# Interface swaps in a nanobody designed against a Lactobacillus FMN-binding protein

The target was an FMN-binding domain-containing protein from Lactobacillus, or possibly one domain of it.

Target sequence: MKFKPGCYHAKIDNPAKLQVDLKVNTDTILAVNIDTWDGEKHIEQAIKDVFCGQILEKQSVNIDGVSSASILTKGVKSVVGSALADAMVE

Starting nanobody (VHH), numbered sequentially along the chain: QLQLVESGGGLVQAGGSLRLSCTASGSAIRMGWFRQGPGKEREFVASISYDGSSIYYADSVKGRFTISRDNAKNTLYLQMNSLKSEDTAVYYCAAIARDSSGIYTWHWGKGTRVTVSS

Modelled complex:
């Protein structure tokens, strides 16, 4: 059993102000959404599709970056990793 | 409301081949195949991105299964070769799409049964 089933939320402030909502069962990421949480900046929809799609497809934070968004990629790995750590059994 | 309809399942002898198809009612960010064997949890088989540039396989099927898609027909395929009894399962077409609330989830078909006899 990899995860405690449920819904998890995490926020980070650095390197970007991001939040994630994550739904898992015992071993699978079922759903994800990633947004900014302060200010009016938003993640471009095409970039969000790439990040969220890869997380669901790869079932991990080991996503490929978008070439013009390396800071955002680092932030996404961090915020998703935080939520997954909260979900993990260990 | 993305709808996914699988076809091509059936009974096949070990060492044989089958080709599964899945028709989608619309476009999806990514599509894939999962399977659930008797008494087991659903497991990942293969996935492919919209443009075909990103393809993943579970280790248990690498070299034997090939995933592909035809976006003009909104159709996903799984070519299964060198089938083994352990491949017996209900195979589910799956797609990643956003819902109206902006949440990314896997969407599922009803499944098509594959039985591999020895």

Every structure here was computed, and every gain, loss or neutral effect is a prediction rather than a measurement.

## 1. Position 96

The first variant swapped I to R at position 96 of the starting nanobody, which had no reliable pose from which to read contacts. The swap was predicted to be unfavorable for binding. The pose stayed uncertain, leaving no structural explanation, and the starting design remained the template.

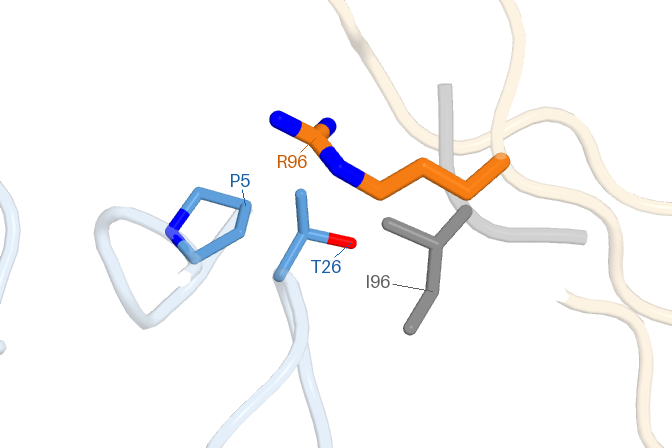
I to R at position 96 with target P5 and T26, the old binder overlaid on the new pose (old side chain gray, new one orange, target residues blue). Only one of the repeated predictions is pictured each time, with dashes for its possible hydrogen bonds; a bond that most other predictions lack is treated as absent in the text.

## 2. Positions 96 and 98

Next came I to L at position 96 and R to H at position 98, neither with known contacts. Basically, the pair pushed predicted binding downward. No dependable pose emerged, and the two effects could not be separated.

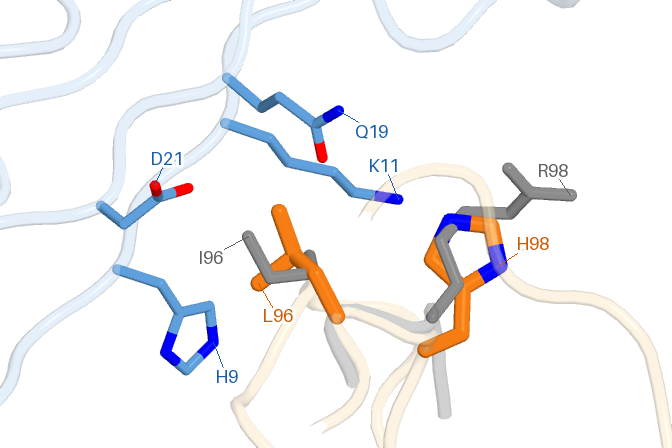
I to L at position 96 and R to H at position 98 with target H9, K11, Q19 and D21, the old binder overlaid on the new pose.

## 3. Position 104

Y to F at position 104 removed a hydroxyl whose partners were unknown. The swap was worth a look, because that small deletion impaired predicted binding. The hydroxyl may have been useful, but the pose was too uncertain to show how.

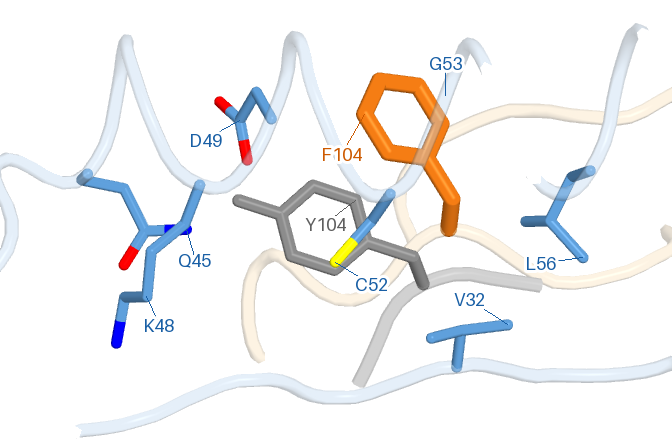
Y to F at position 104 with target V32, Q45, K48, D49 and C52.

## 4. Position 30

R to N at position 30 replaced a long, positive side chain, still without assignable contacts, with a short amide. With this swap, the modelled association seemed to improve. The nanobody now had a credible pose, in which its N30 hydrogen-bonded to E57 on a target helix and may have helped anchor it. Charge alone would have favored arginine, so local fit probably mattered more. This variant became the template.

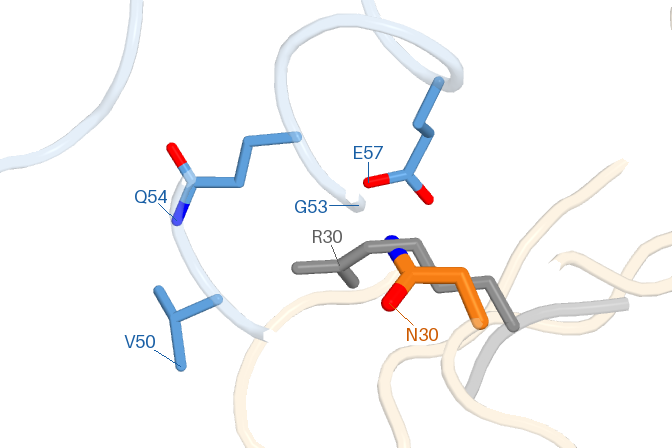
R to N at position 30 with target V50, G53, Q54 and E57.

## 5. Positions 47, 103 and 106

This variant combined S to D at position 47, I to L at position 103 and W to Y at position 106. The serine had packed against and hydrogen-bonded to target E57, the isoleucine had grazed target A31, V32 and N33, and the tryptophan had rested on target L56, hydrogen-bonding to its backbone.

The combination was computed to be unfavorable for binding and was dropped. The pose became unreliable. Repulsion between the new aspartate and target E57 was plausible, though never tested alone.

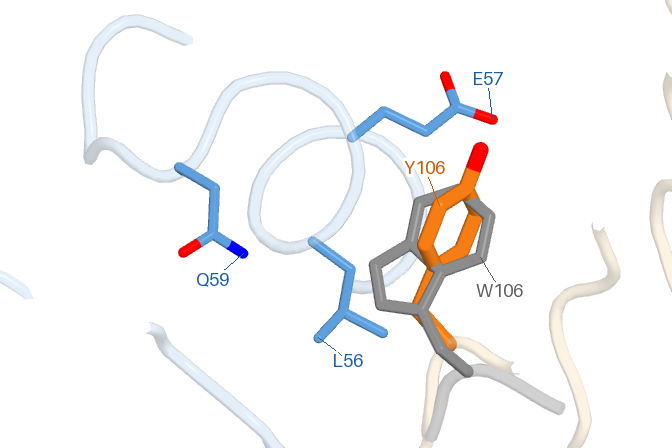
W to Y at position 106 with target L56, E57 and Q59.

## 6. Positions 54 and 104

S to P at position 54 came with Y to K at position 104. The serine had no lasting target contact. The tyrosine had paired backbone to backbone with target V32, packed against V32, K48, D49 and C52, and hydrogen-bonded to Q45 and D49.

Basically, these swaps pushed predicted binding sharply downward. No trustworthy pose remained. Lysine probably could not replace such a well-connected ring, although proline may also have strained its own loop.

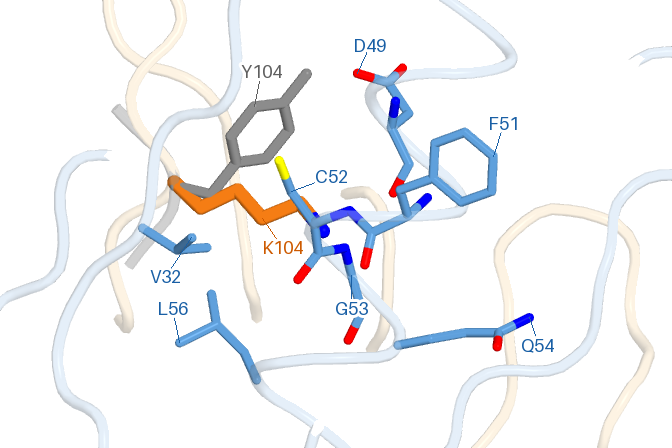
Y to K at position 104, overlaid on the template's pose, with target V32, D49 and C52.

## 7. Position 105

T to E at position 105 changed a residue that lay against target A31. It deserved a look, because it improved predicted binding. The glutamate still touched A31, and binder W106 gained a backbone-to-backbone hydrogen bond with target L30. Binder I29, I96 and Y104 lost packing against target D49, G53 and V32, respectively. The loop may have shifted to pair better with the target strand. This variant became the template.

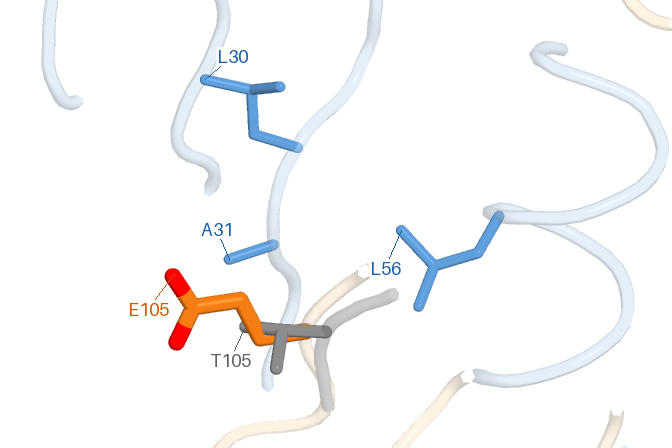
T to E at position 105 with target L30, A31 and L56.

## 8. Position 106

W to R at position 106 replaced a residue that had packed against target L56 and E57 and hydrogen-bonded to the backbones of L30 and L56. With this swap, the computed association seemed to hold.

The arginine traded those contacts for a salt bridge to target E57. Binder I29 and I96 gained packing on the helix, while binder N30 lost its E57 contacts and S47 its packing there. Gains and losses apparently cancelled, and the template kept W106.

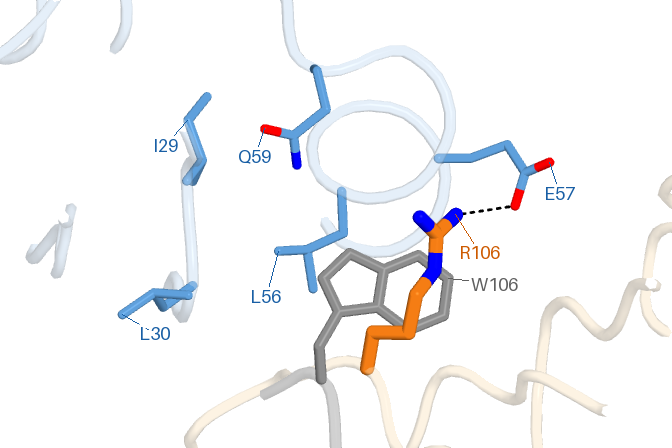
W to R at position 106 with target L30, L56 and E57.

## 9. Positions 30, 53 and 106

Here N to Y at position 30 and S to R at position 53 joined W to R at position 106. The asparagine had packed against and hydrogen-bonded to target E57, the serine had no regular partner, and the tryptophan had engaged target L30, L56 and E57.

The trio was predicted to be favorable for binding and was carried forward. Binder Y30 lay against target G53 and E57, while binder R106 salt-bridged to E57 and hydrogen-bonded to the L56 backbone. Binder R53 found no steady contact. Elsewhere on the nanobody, I29 and I96 gained packing, while S47 and Y56 lost contacts. Glycine leaves room on a helix for a ring, so Y30 was a plausible contributor, but no variant isolated it.

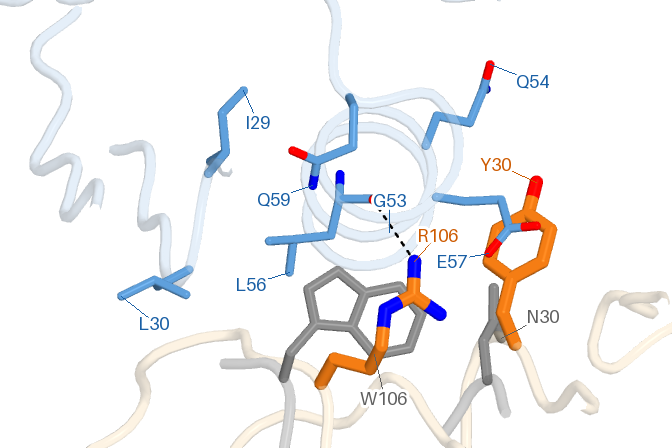
W to R at position 106 and N to Y at position 30 with target G53, Q54, L56 and E57.

## 10. Positions 56 and 100

Y to R at position 56 was paired with S to P at position 100. The tyrosine had only brushed target E57 and K58, and the serine had no persistent contact. Basically, the pair pushed predicted binding upward, giving a new template.

Binder R56 packed against target E57 and took over the salt bridge from binder R106, while binder S47 regained its packing there. Arginine suited that acidic partner, but the proline, despite making no steady contact, may also have helped by stiffening its loop.

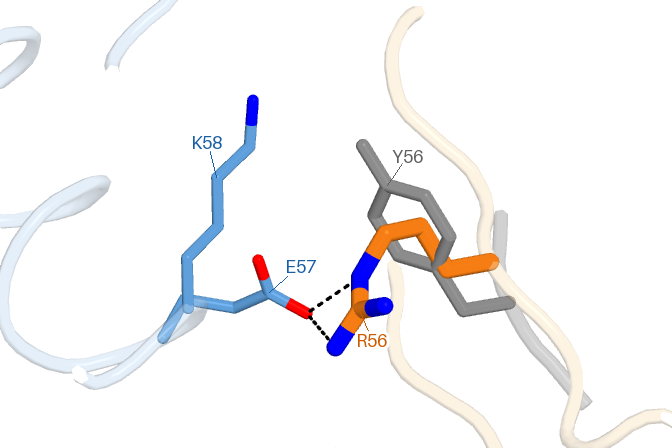
Y to R at position 56 with target E57 and K58.

## 11. Positions 52, 56 and 105

The swaps were G to E at position 52, R to Y at position 56 and E to Y at position 105. The glycine had no stable contact, the arginine had bridged to target E57, and the glutamate had touched target A31.

The set was instructive, because it badly impaired predicted binding. Binder E52 found no partner, Y56 only skimmed the target, and Y105 kept the A31 contact. The E57 salt bridge returned to binder R106, and S47 lost its packing. Removing R56 probably hurt, though the other swaps could have contributed.

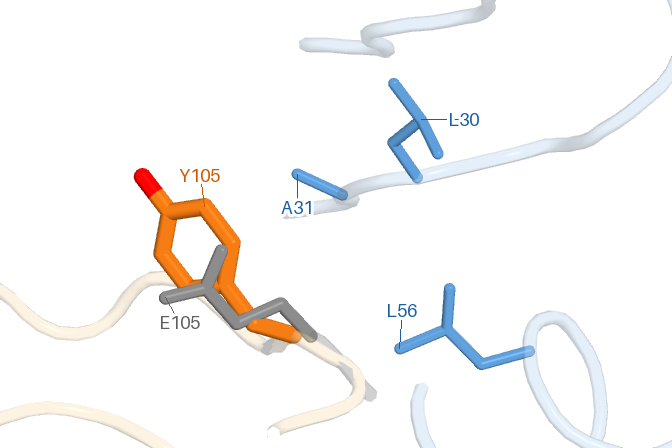
E to Y at position 105 with target L30, A31 and L56.

## 12. Position 106

R to E at position 106 reversed the charge of a residue that had hydrogen-bonded to the backbone of target L56. With this swap, the modelled association seemed to deteriorate severely, and the pose became uncertain. Unlike tryptophan or arginine, a glutamate side chain cannot donate that bond, and nearby target E57 probably repelled it.

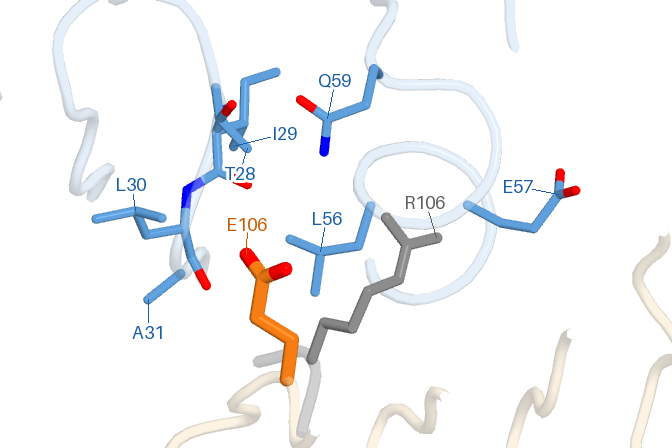
R to E at position 106, overlaid on the template's pose, with target L30, L56 and E57.

## 13. Positions 30, 98 and 104

This variant carried Y to F at position 30, R to S at position 98 and Y to Q at position 104. Binder Y30 had covered target G53, Q54 and E57, binder R98 had packed against and hydrogen-bonded to target Q45, and binder Y104 had spanned strand and helix.

Together they were predicted to be strongly unfavorable for binding. No convincing pose survived. Losing the ring at 104 was a likely factor, but three contact residues had changed at once.

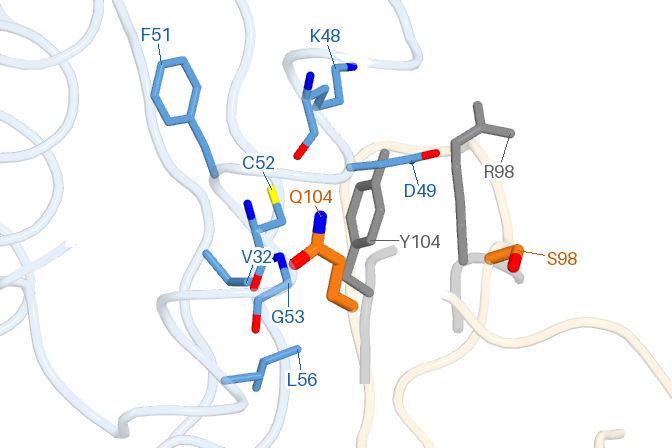
Y to Q at position 104 and R to S at position 98, overlaid on the template's pose, with target V32, K48, D49 and C52.

## 14. Positions 98 and 105

R to K at position 98 and E to Y at position 105 altered the partners of target Q45 and A31, respectively. Basically, they pushed computed binding steeply downward.

The lysine kept the Q45 hydrogen bond but lost the packing, and the tyrosine still lay against A31. Such small contact changes did not explain the size of the drop. Both variants containing binder Y105 fared badly, but neither tested it alone.

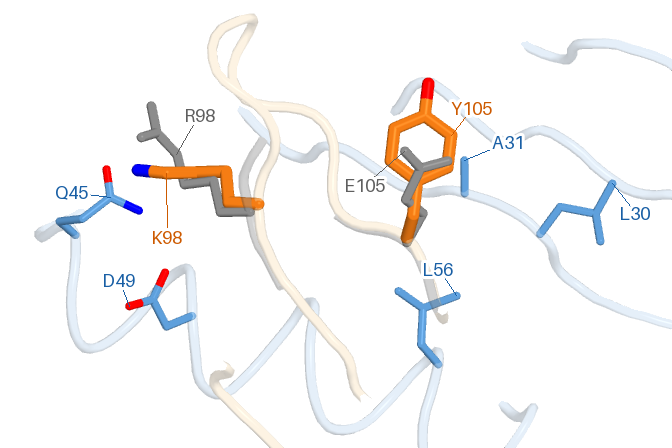
E to Y at position 105 and R to K at position 98 with target A31, Q45 and D49.

## 15. Positions 30, 96 and 102

Y to R at position 30 came with I to L at position 96 and G to P at position 102. The tyrosine had rested on target G53, Q54 and E57, and the isoleucine on target L56 and E57, while the glycine had hardly reached target N33.

The combination merited a look, because it greatly impaired predicted binding. The nanobody could no longer be placed reliably, as in every earlier design with R30. Altered packing at 96 or a loop distorted by proline could also have been responsible.

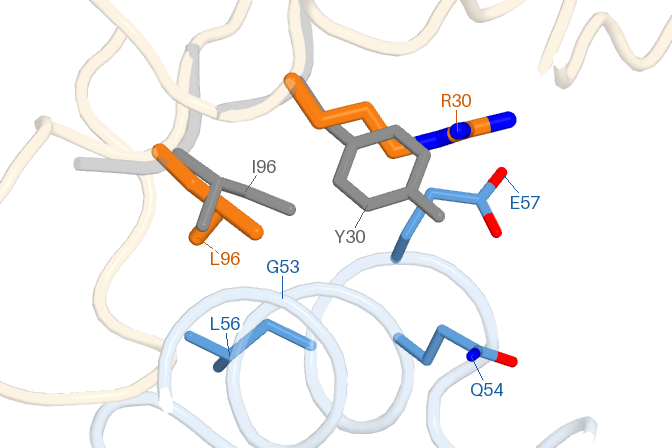
Y to R at position 30 and I to L at position 96, overlaid on the template's pose, with target G53, Q54, L56 and E57.

## 16. Position 98

R to Y at position 98 replaced the arginine that had lain against target Q45 and hydrogen-bonded to it. With this swap alone, the predicted association seemed to deteriorate sharply. The pose lost its definition, suggesting that a rigid, neutral ring could not stand in for a long, flexible, positive side chain there.

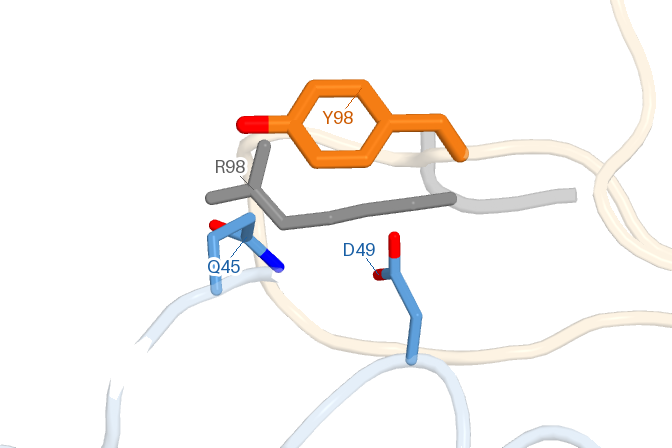
R to Y at position 98, overlaid on the template's pose, with target Q45 and D49.

## 17. Position 104

Y to S at position 104 shrank the residue that had contacted target V32, Q45, K48, D49 and C52. The swap was computed to be highly unfavorable for binding. Serine kept only the backbone pairing with V32, and a new salt bridge from binder R98 to target D49 did not compensate. The site apparently needed both the ring's packing and a hydroxyl held far from the backbone.

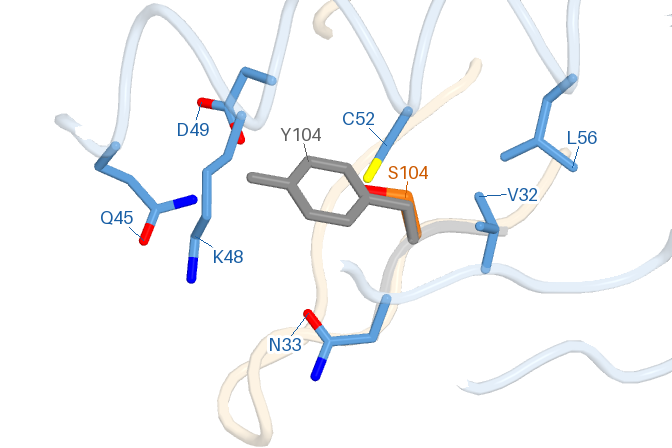
Y to S at position 104 with target V32, Q45, K48, D49 and C52.

## 18. Position 29

I to L at position 29 reshaped a binder side chain that had leaned on target D49. Basically, the swap left predicted binding about where it was. Leucine made the same contact, and binder Y104 gained a hydrogen bond to the D49 backbone. Either aliphatic shape seemed adequate, and the template kept I29.

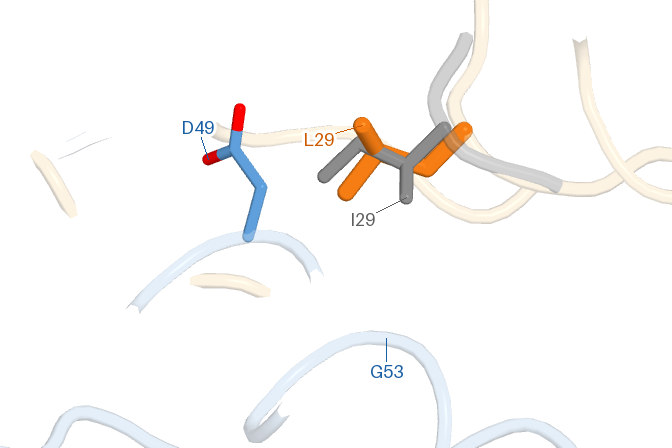
I to L at position 29 with target D49 and G53.

## The resulting design and what the target wants

The best design was variant 10, with a confidently modelled interface and far better predicted binding than the start. It carried R to Y at position 30, S to R at 53, Y to R at 56, S to P at 100, T to E at 105 and W to R at 106.

Final sequence: QLQLVESGGGLVQAGGSLRLSCTASGSAIYMGWFRQGPGKEREFVASISYDGRSIRYADSVKGRFTISRDNAKNTLYLQMNSLKSEDTAVYYCAAIARDPSGIYERHWGKGTRVTVSS

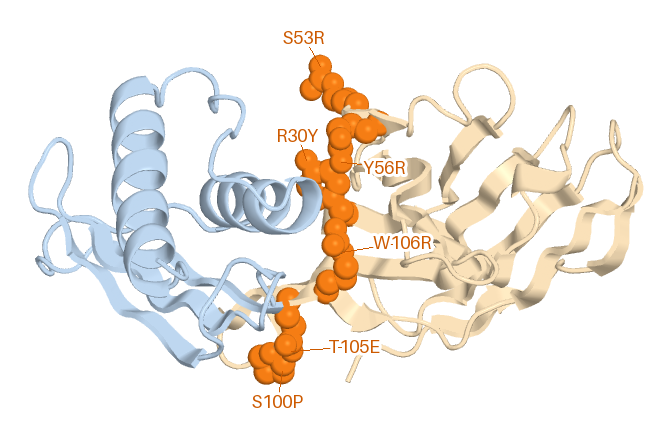
The final complex, with the target pale blue, the binder pale orange and side chains that differ from the start as orange spheres.

The predictions favor a binder that pairs with the target strand around V32 while covering the helix from Q45 to E57. Tyrosine at binder position 104 links the two, and arginine is preferred at 98, against target Q45. Around target G53, L56 and E57, the favored binder residues are an aromatic Y30, a small polar S47, a positive R56 and an aliphatic I96, though much of that evidence came from combined swaps. Binder position 106 suits arginine or tryptophan, which can donate a hydrogen bond to the target backbone. Position 105 favors glutamate over threonine, and 29 accepts isoleucine or leucine. Binder R53 and P100 were never shown to help individually.

The predictions argue against trimming binder Y104, even by its hydroxyl, and against glutamate at 106, tyrosine at 98 or arginine at 30 or 96. Aspartate at 47 and tyrosine at 105 are also suspect, though neither was tested alone.